The target was a cystatin domain-containing protein.

Target sequence: SLCPLWTLPWAMLLLLLGSQLLVTPGSRSEEEAENKYQNAMRSYFLGTVEYALHIFNLQSNDTRAYRLVRILNSRRELKNTMAFSMELQLRRTRCGKFDDDIDNCPFQESSGQNNIITCFFIISTEPWKTEFELWNKTCLEGHLHGSVG

Starting minibinder: QQKAEFEVDLEEYLATRRRIKRKVAAAAAASGSSSSSASSLSREGLFQLFFKILSQEFMEILSS

Predicted complex (target, then binder):
């Protein structure tokens, strides 16, 4: 009724392998692999967007806070490191950039002032190190949609 | 040189950002509950904690 000691490591190995197989029934390789890939890319892209906004605020001479209103042309660059390019449309708010609740701050509505800045970023990341590097930043003012039409 | 295009919904980004920021606030409160007279995390400290939590969620997805 006792199993030999030599079989214990193999039995534990089989249990670990078997439980993994039992935990993932169905179409195990295609749907799960694609979801994991997309979630990973989304997470890293979100990180690069947050880094881009951080750098914008650090470099800005404006005392007002800007909020993200549109993400454009998001793209992964296939190079030696994981890098993303994006265009971010930012809109000037009524709050100072040191205020605590910038995310809920109303936008400025002046039509005679450039309240929108569009910036193109290229940012690399090393996910294993949670590191970010700015490769390019180009910002242009004056994307006013002044047509009442 | 292949480029992978993807599209990120602004609403989805903002919802994820808010969720992670709530986890950051909870983690900061939990770690300083007894001796913290000021949760003196700077904006840079909160920024780094944000990425740490985001990276942890990524690792959990890979391991599941």
């Amino acid at each position: 009724s006792l199993c030999p000691l030599w079989t214990l490591p193999w039995a534990m190995l089989l249990l670990l392998l078997g439980s993994q197989l039992l935990v993932t029934p169905g179409s195990r390789s295609e749907e799960e692999a694609e979801n994991k890939y997309q979630n990973a890319m989304r997470s890293y892209f979100l990180g690069t967007v947050e880094y881009a906004l951080h750098i914008f605020n650090l470099q800005s001479n404006d005392t007002r806070a800007y909020r993200l209103v549109r993400i454009l042309n998001s793209r992964r660059e296939l190079k030696n490191t994981m890098a993303f390019s994006m265009e971010l449309q930012l809109r000037r708010t009524r709050c100072g950039k040191f205020d605590d609740d910038i995310d809920n701050c109303p936008f400025q509505e002046s039509s005679g002032q450039n309240n929108i800045i569009t910036c193109f970023f290229i940012i690399s990341t090393e996910p294993w190190k949670t590191e970010f590097e700015l490769w390019n930043k180009t910002c242009l003012e004056g994307h006013l949609h002044g047509s009442v039409g | 040189q292949q480029k992978a295009e993807f599209e990120v919904d602004l609403e989805e980004y903002l919802a994820t950002r808010r969720r992670i920021k709530r986890k950051v606030a909870a983690a900061a409160a939990a770690s300083g509950s007894s001796s913290s007279s000021a949760s003196s995390l700077s904006r840079e400290g909160l920024f780094q904690l944000f990425f740490k939590i985001l990276s942890q969620e990524f690792m959990e997805i890979l391991s599941s």

All structures and binding outcomes here were computed, and none was checked by experiment.

The first variant combined Phe6Met, in the binder's opening loop, with Glu44Ser in helix 2. Phe6 had rested against target Phe45, Ser74, Arg75, Arg76 and Phe84, while Glu44 grazed target His54. In the prediction, the variant seemed to bind about as strongly as the starting design, which remained the baseline. Met6 lost both arginines but kept the other partners, suggesting that a flexible hydrophobic chain could substitute for the ring.

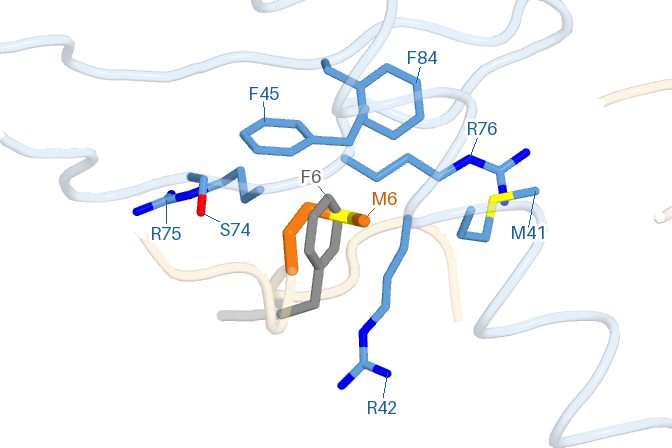
Phe6Met, with the old side chain gray, the new one orange, and target residues including Phe45, Ser74 and Phe84 blue. In every panel, a dashed line is a polar contact in that particular model; the text goes by what most predictions agree on, which may be fewer bonds.

Phe6Arg, Tyr13Asn and Phe47Gln replaced the loop ring and two others. In helix 1, Tyr13 had touched target Leu46, Val49 and Leu68 and hydrogen-bonded to Glu50; in helix 2, Phe47 had met target Glu50, Tyr51 and His54. For this variant, predicted binding was far lower, and it was dropped. No reliable pose emerged, perhaps because polar side chains could not replace so much aromatic packing.

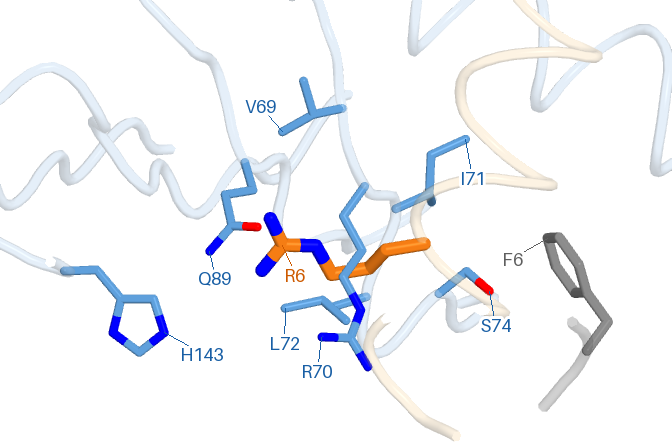
Phe6Arg, with the variant laid onto the earlier pose, near target Ile71, Leu72 and Ser74.

Arg17Lys changed a helix 1 residue that formed salt bridges with target Glu50 and Asp103. The computed binding outlook was positive, and this became the baseline. Lys17 kept both bridges and added packing against Asp103, so the slimmer cation may have fitted the acidic pair better.

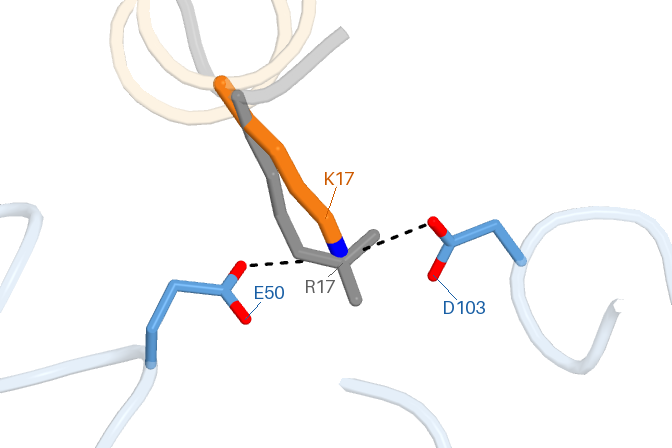
Arg17Lys beside target Glu50 and Asp103.

Next came Phe51Tyr, Lys52Thr and Leu54His in helix 2. Phe51 had contacted target Gly47, Glu50, Tyr51 and Phe132, Lys52 had brushed target Thr130, and Leu54 had lain against target Tyr44. The combination tended to worsen modelled binding and was discarded. Tyr51 of the binder shifted to hydrogen-bond with target Thr125, and the new histidine bonded to target Ser43 and Tyr44. These polar contacts may have been poor compensation for the original hydrophobic fit.

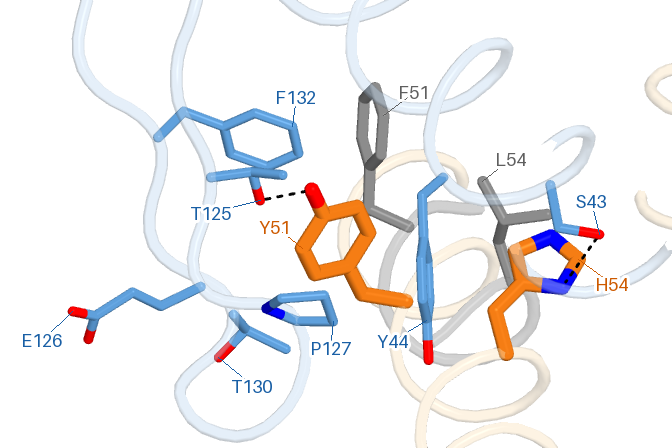
Phe51Tyr and Leu54His, with the old binder laid onto the new pose, near target Ser43, Tyr44, Thr125 and Phe132.

Glu12Trp in helix 1 was paired with Arg43Lys in helix 2. Glu12 had formed a salt bridge with target Arg42, and Arg43 had engaged target Phe98 and Asp100. Predicted binding was judged equivalent, and the baseline stood. Trp12 lay against target Arg42 and Ser43, while Lys43 bonded to the backbone of target Lys97. New packing possibly offset the lost charge pairs.

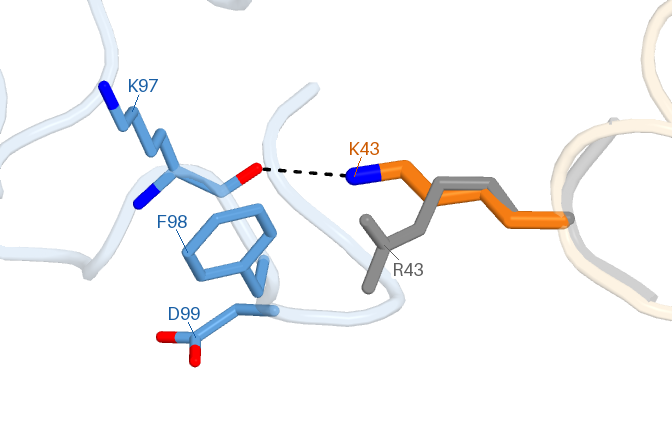
Arg43Lys, with the old binder laid onto the new pose, near target Lys97, Phe98 and Asp99.

Glu7Asp and Arg18Glu altered a loop residue with a backbone hydrogen bond to target Arg42 and a helix 1 residue with no lasting target contact. The variant appeared to bind more strongly in the model, and both replacements were kept. Asp7 retained the bond and Glu18 stayed off the interface, so their own contacts did not explain the gain. Elsewhere, binder Arg19 gained a hydrogen bond to target Ser43.

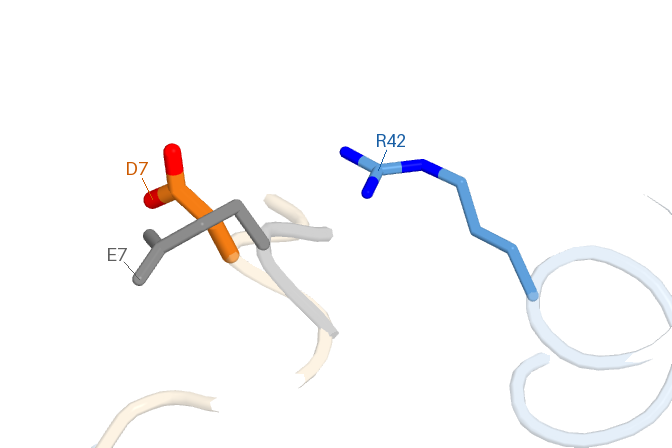
Glu7Asp beside target Arg42.

Val8Trp, Tyr13Val and Ser55Val spanned the loop and both helices. Val8 had touched target Arg42, Phe45, Leu46 and Ile71, next to the patch under Tyr13, and Ser55 had met target Pro127 and Thr130. For this set, predicted binding was far lower, and it was dropped. Trp8 lost Ile71, and both new valines made only glancing contacts. Losing the tyrosine's reach and its hydrogen bond plausibly contributed.

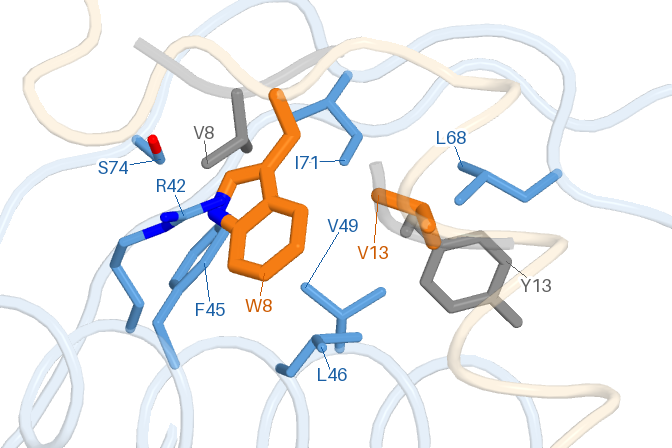
Val8Trp and Tyr13Val among target Phe45, Leu46, Leu68 and Ile71.

Val8Ile revisited that loop site alongside Lys17Pro, at the lysine bridging target Glu50 and Asp103. The computed outlook was strongly negative, and neither was kept. The pose shifted, Ile8 lost target Ile71, and the salt bridges from binder positions 17 and 21 disappeared. Proline probably disturbed helix 1 as well as removing a charge.

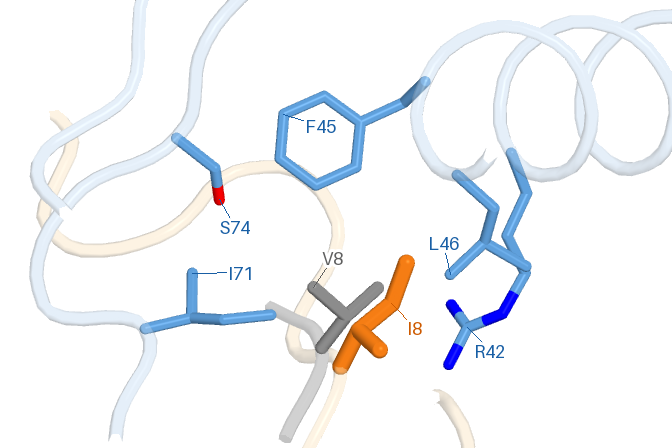
Val8Ile among target Arg42, Phe45, Leu46 and Ile71.

Ala4Leu came with Phe58Lys. Ala4, in the loop, had skimmed target Ser74, while Phe58, in helix 2, had nestled among target Ala40, Met41, Tyr44, Met82 and Pro127. Modelled binding was judged far worse, leaving the baseline unchanged. Leu4 made a backbone bond with target Arg76 as binder Glu5 lost its own. Lys58 kept only Ala40 and Tyr44, and its charge likely suited this hydrophobic pocket poorly.

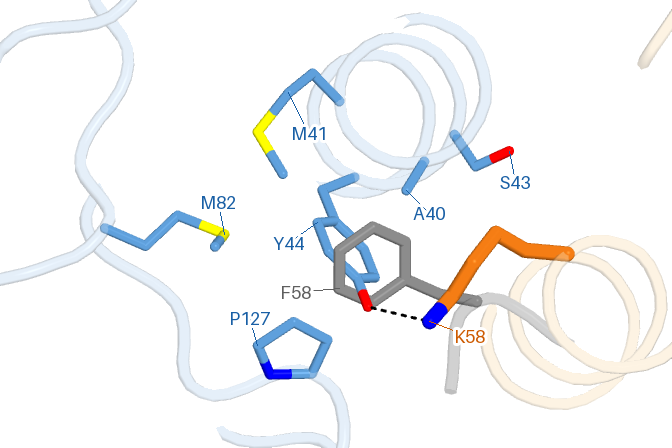
Phe58Lys among target Ala40, Met41, Tyr44, Met82 and Pro127.

Leu54Tyr alone changed a helix 2 residue resting on target Tyr44 and Gly47. It seemed to bind less strongly in the prediction and was set aside. The ring touched target Leu46 and Gly47 but left Tyr44, suggesting that leucine's smaller, aliphatic shape fitted better.

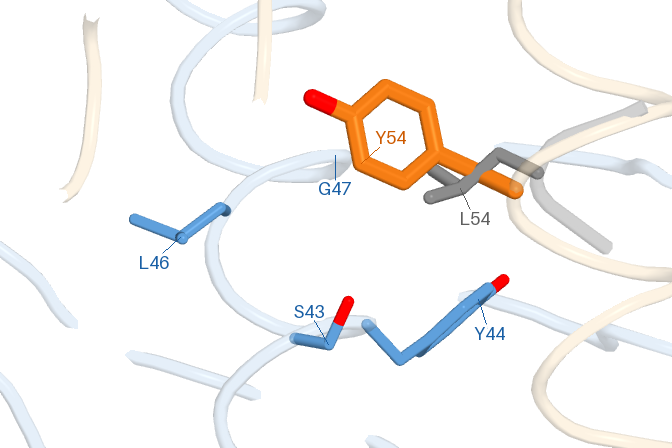
Leu54Tyr near target Tyr44, Leu46 and Gly47.

Arg43Lys and Phe51Tyr were then combined. Arg43 had only skirted the target loop around Asp99, and Phe51 had contacted target Glu50, Tyr51 and Phe132. For this pair, expected binding was lower, and the baseline stayed. Lys43 bonded to that loop's backbone, while the new tyrosine kept the ring's partners and bonded to the backbone of target Tyr51. Both variants carrying Phe51Tyr had now fallen behind, hinting at a cost for burying the hydroxyl, though it was never tested alone.

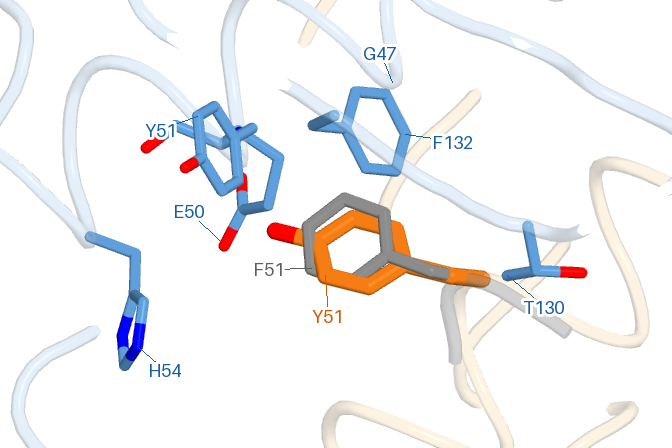
Phe51Tyr among target Glu50, Tyr51 and Phe132.

Ile61Gln replaced a residue late in helix 2 that lay against target Lys36 and Ala40. The predicted outlook was strongly negative, and it was rejected. Gln61 made a backbone hydrogen bond with Lys36 but lost Ala40, suggesting that nonpolar packing mattered more here.

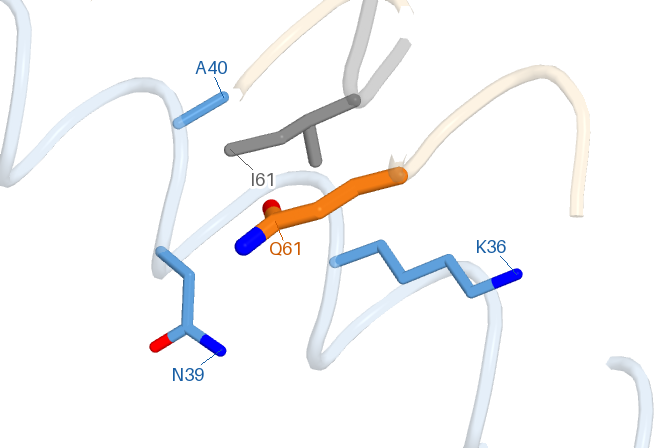
Ile61Gln near target Lys36, Asn39 and Ala40.

Arg19Leu changed the helix 1 residue hydrogen-bonded to target Ser43. It tended to weaken computed binding and was not retained. Leu19 found no stable target partner, presumably lacking arginine's reach and donor groups.

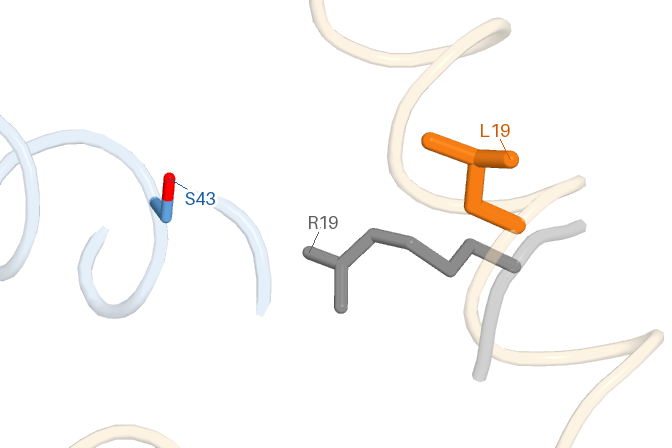
Arg19Leu beside target Ser43.

Glu12Asp was combined with Glu57Trp and Met59Thr, both in helix 2. Glu12 had paired with target Arg42 and touched Leu46, Glu57 had grazed target Ser43, and Met59 had covered target Pro127 and Trp128. Predicted binding was judged far worse, and the baseline held. Trp57 reached target Leu46 and Gly47, but Asp12 lost the salt bridge and Thr59 lost its partners. Either shortening, or the added bulk, could have been responsible.

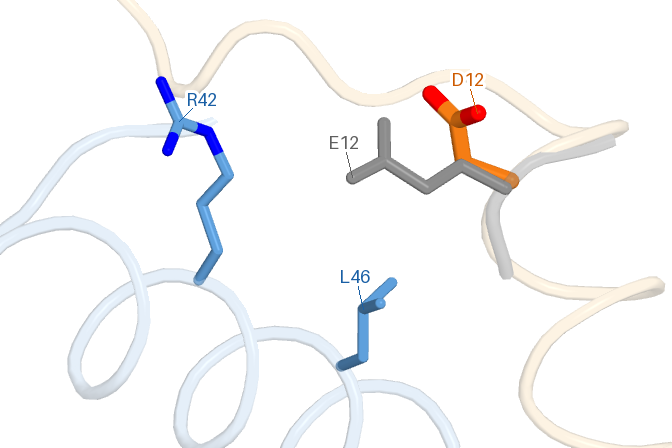
Glu12Asp beside target Arg42 and Leu46.

Leu41Met, Phe47Leu and Leu62Val came together. Leu41, in the loop between the helices, had no persistent target contact; in helix 2, Phe47 had touched target His54 and Leu62 target Tyr37. This variant seemed to bind more strongly in the model and became the baseline. Leu47 and Val62 kept those partners and Met41 remained free, so the contacts offered no clear explanation.

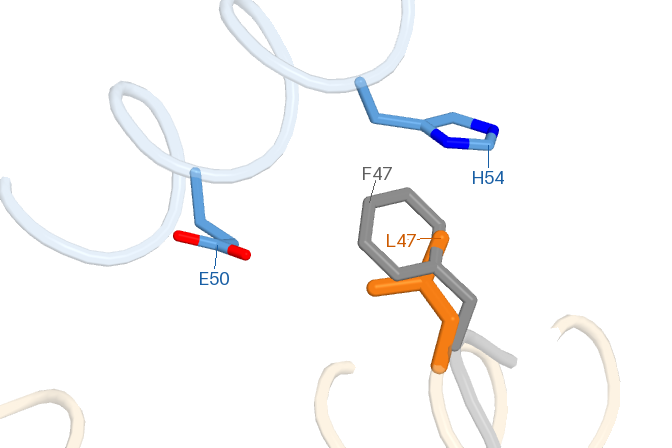
Phe47Leu near target Glu50 and His54.

Ile61Gln was repeated on this baseline, where Ile61 still met target Lys36 and Ala40. Predicted binding was again far lower, and the replacement was dropped. Gln61 merely brushed target Asn39, reinforcing the inference that this site preferred a hydrophobic side chain.

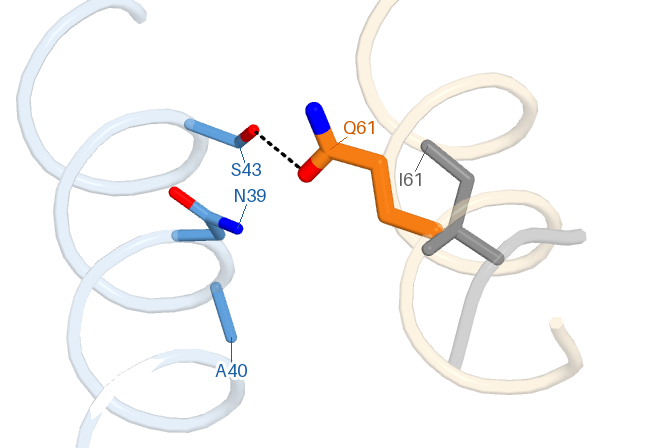
Ile61Gln, with the old binder laid onto the new pose, near target Asn39, Ala40 and Ser43.

The best design carried Glu7Asp, Arg17Lys, Arg18Glu, Leu41Met, Phe47Leu and Leu62Val. It was predicted to bind far better than the start, with a confidently modelled interface.

Final sequence: QQKAEFDVDLEEYLATKERIKRKVAAAAAASGSSSSSASSMSREGLLQLFFKILSQEFMEIVSS

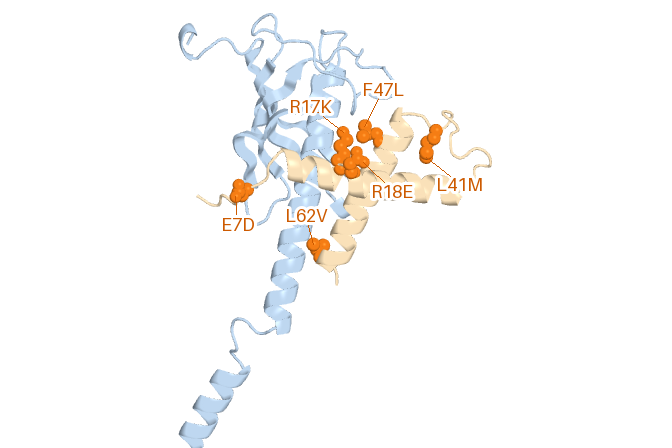
The final complex, with the target pale blue, the binder pale orange and side chains differing from the start as orange spheres.

Overall, the predictions favored broad hydrophobic contact supported by salt bridges. Binder Phe6, Val8 and Tyr13 covered the target surface around Phe45, Leu46 and the neighbouring strands, with methionine apparently tolerated at position 6. In helix 2, the favored side chains were phenylalanine at 51 and 58, leucine at 54, methionine at 59 and isoleucine at 61, while position 47 needed no ring. Helix 1 did best with Lys17 facing target Glu50 and Asp103 and with arginine rather than leucine at 19.

Single replacements argued most clearly against glutamine at binder position 61, and also against tyrosine at 54. Combined replacements, less conclusively, argued against proline in helix 1, positive charge at 6 or 58, a hydroxyl at 51, and shorter side chains at 12, 13 or 59. Variants that gained hydrogen bonds at the hydrophobic sites of helix 2 were repeatedly predicted to bind less well.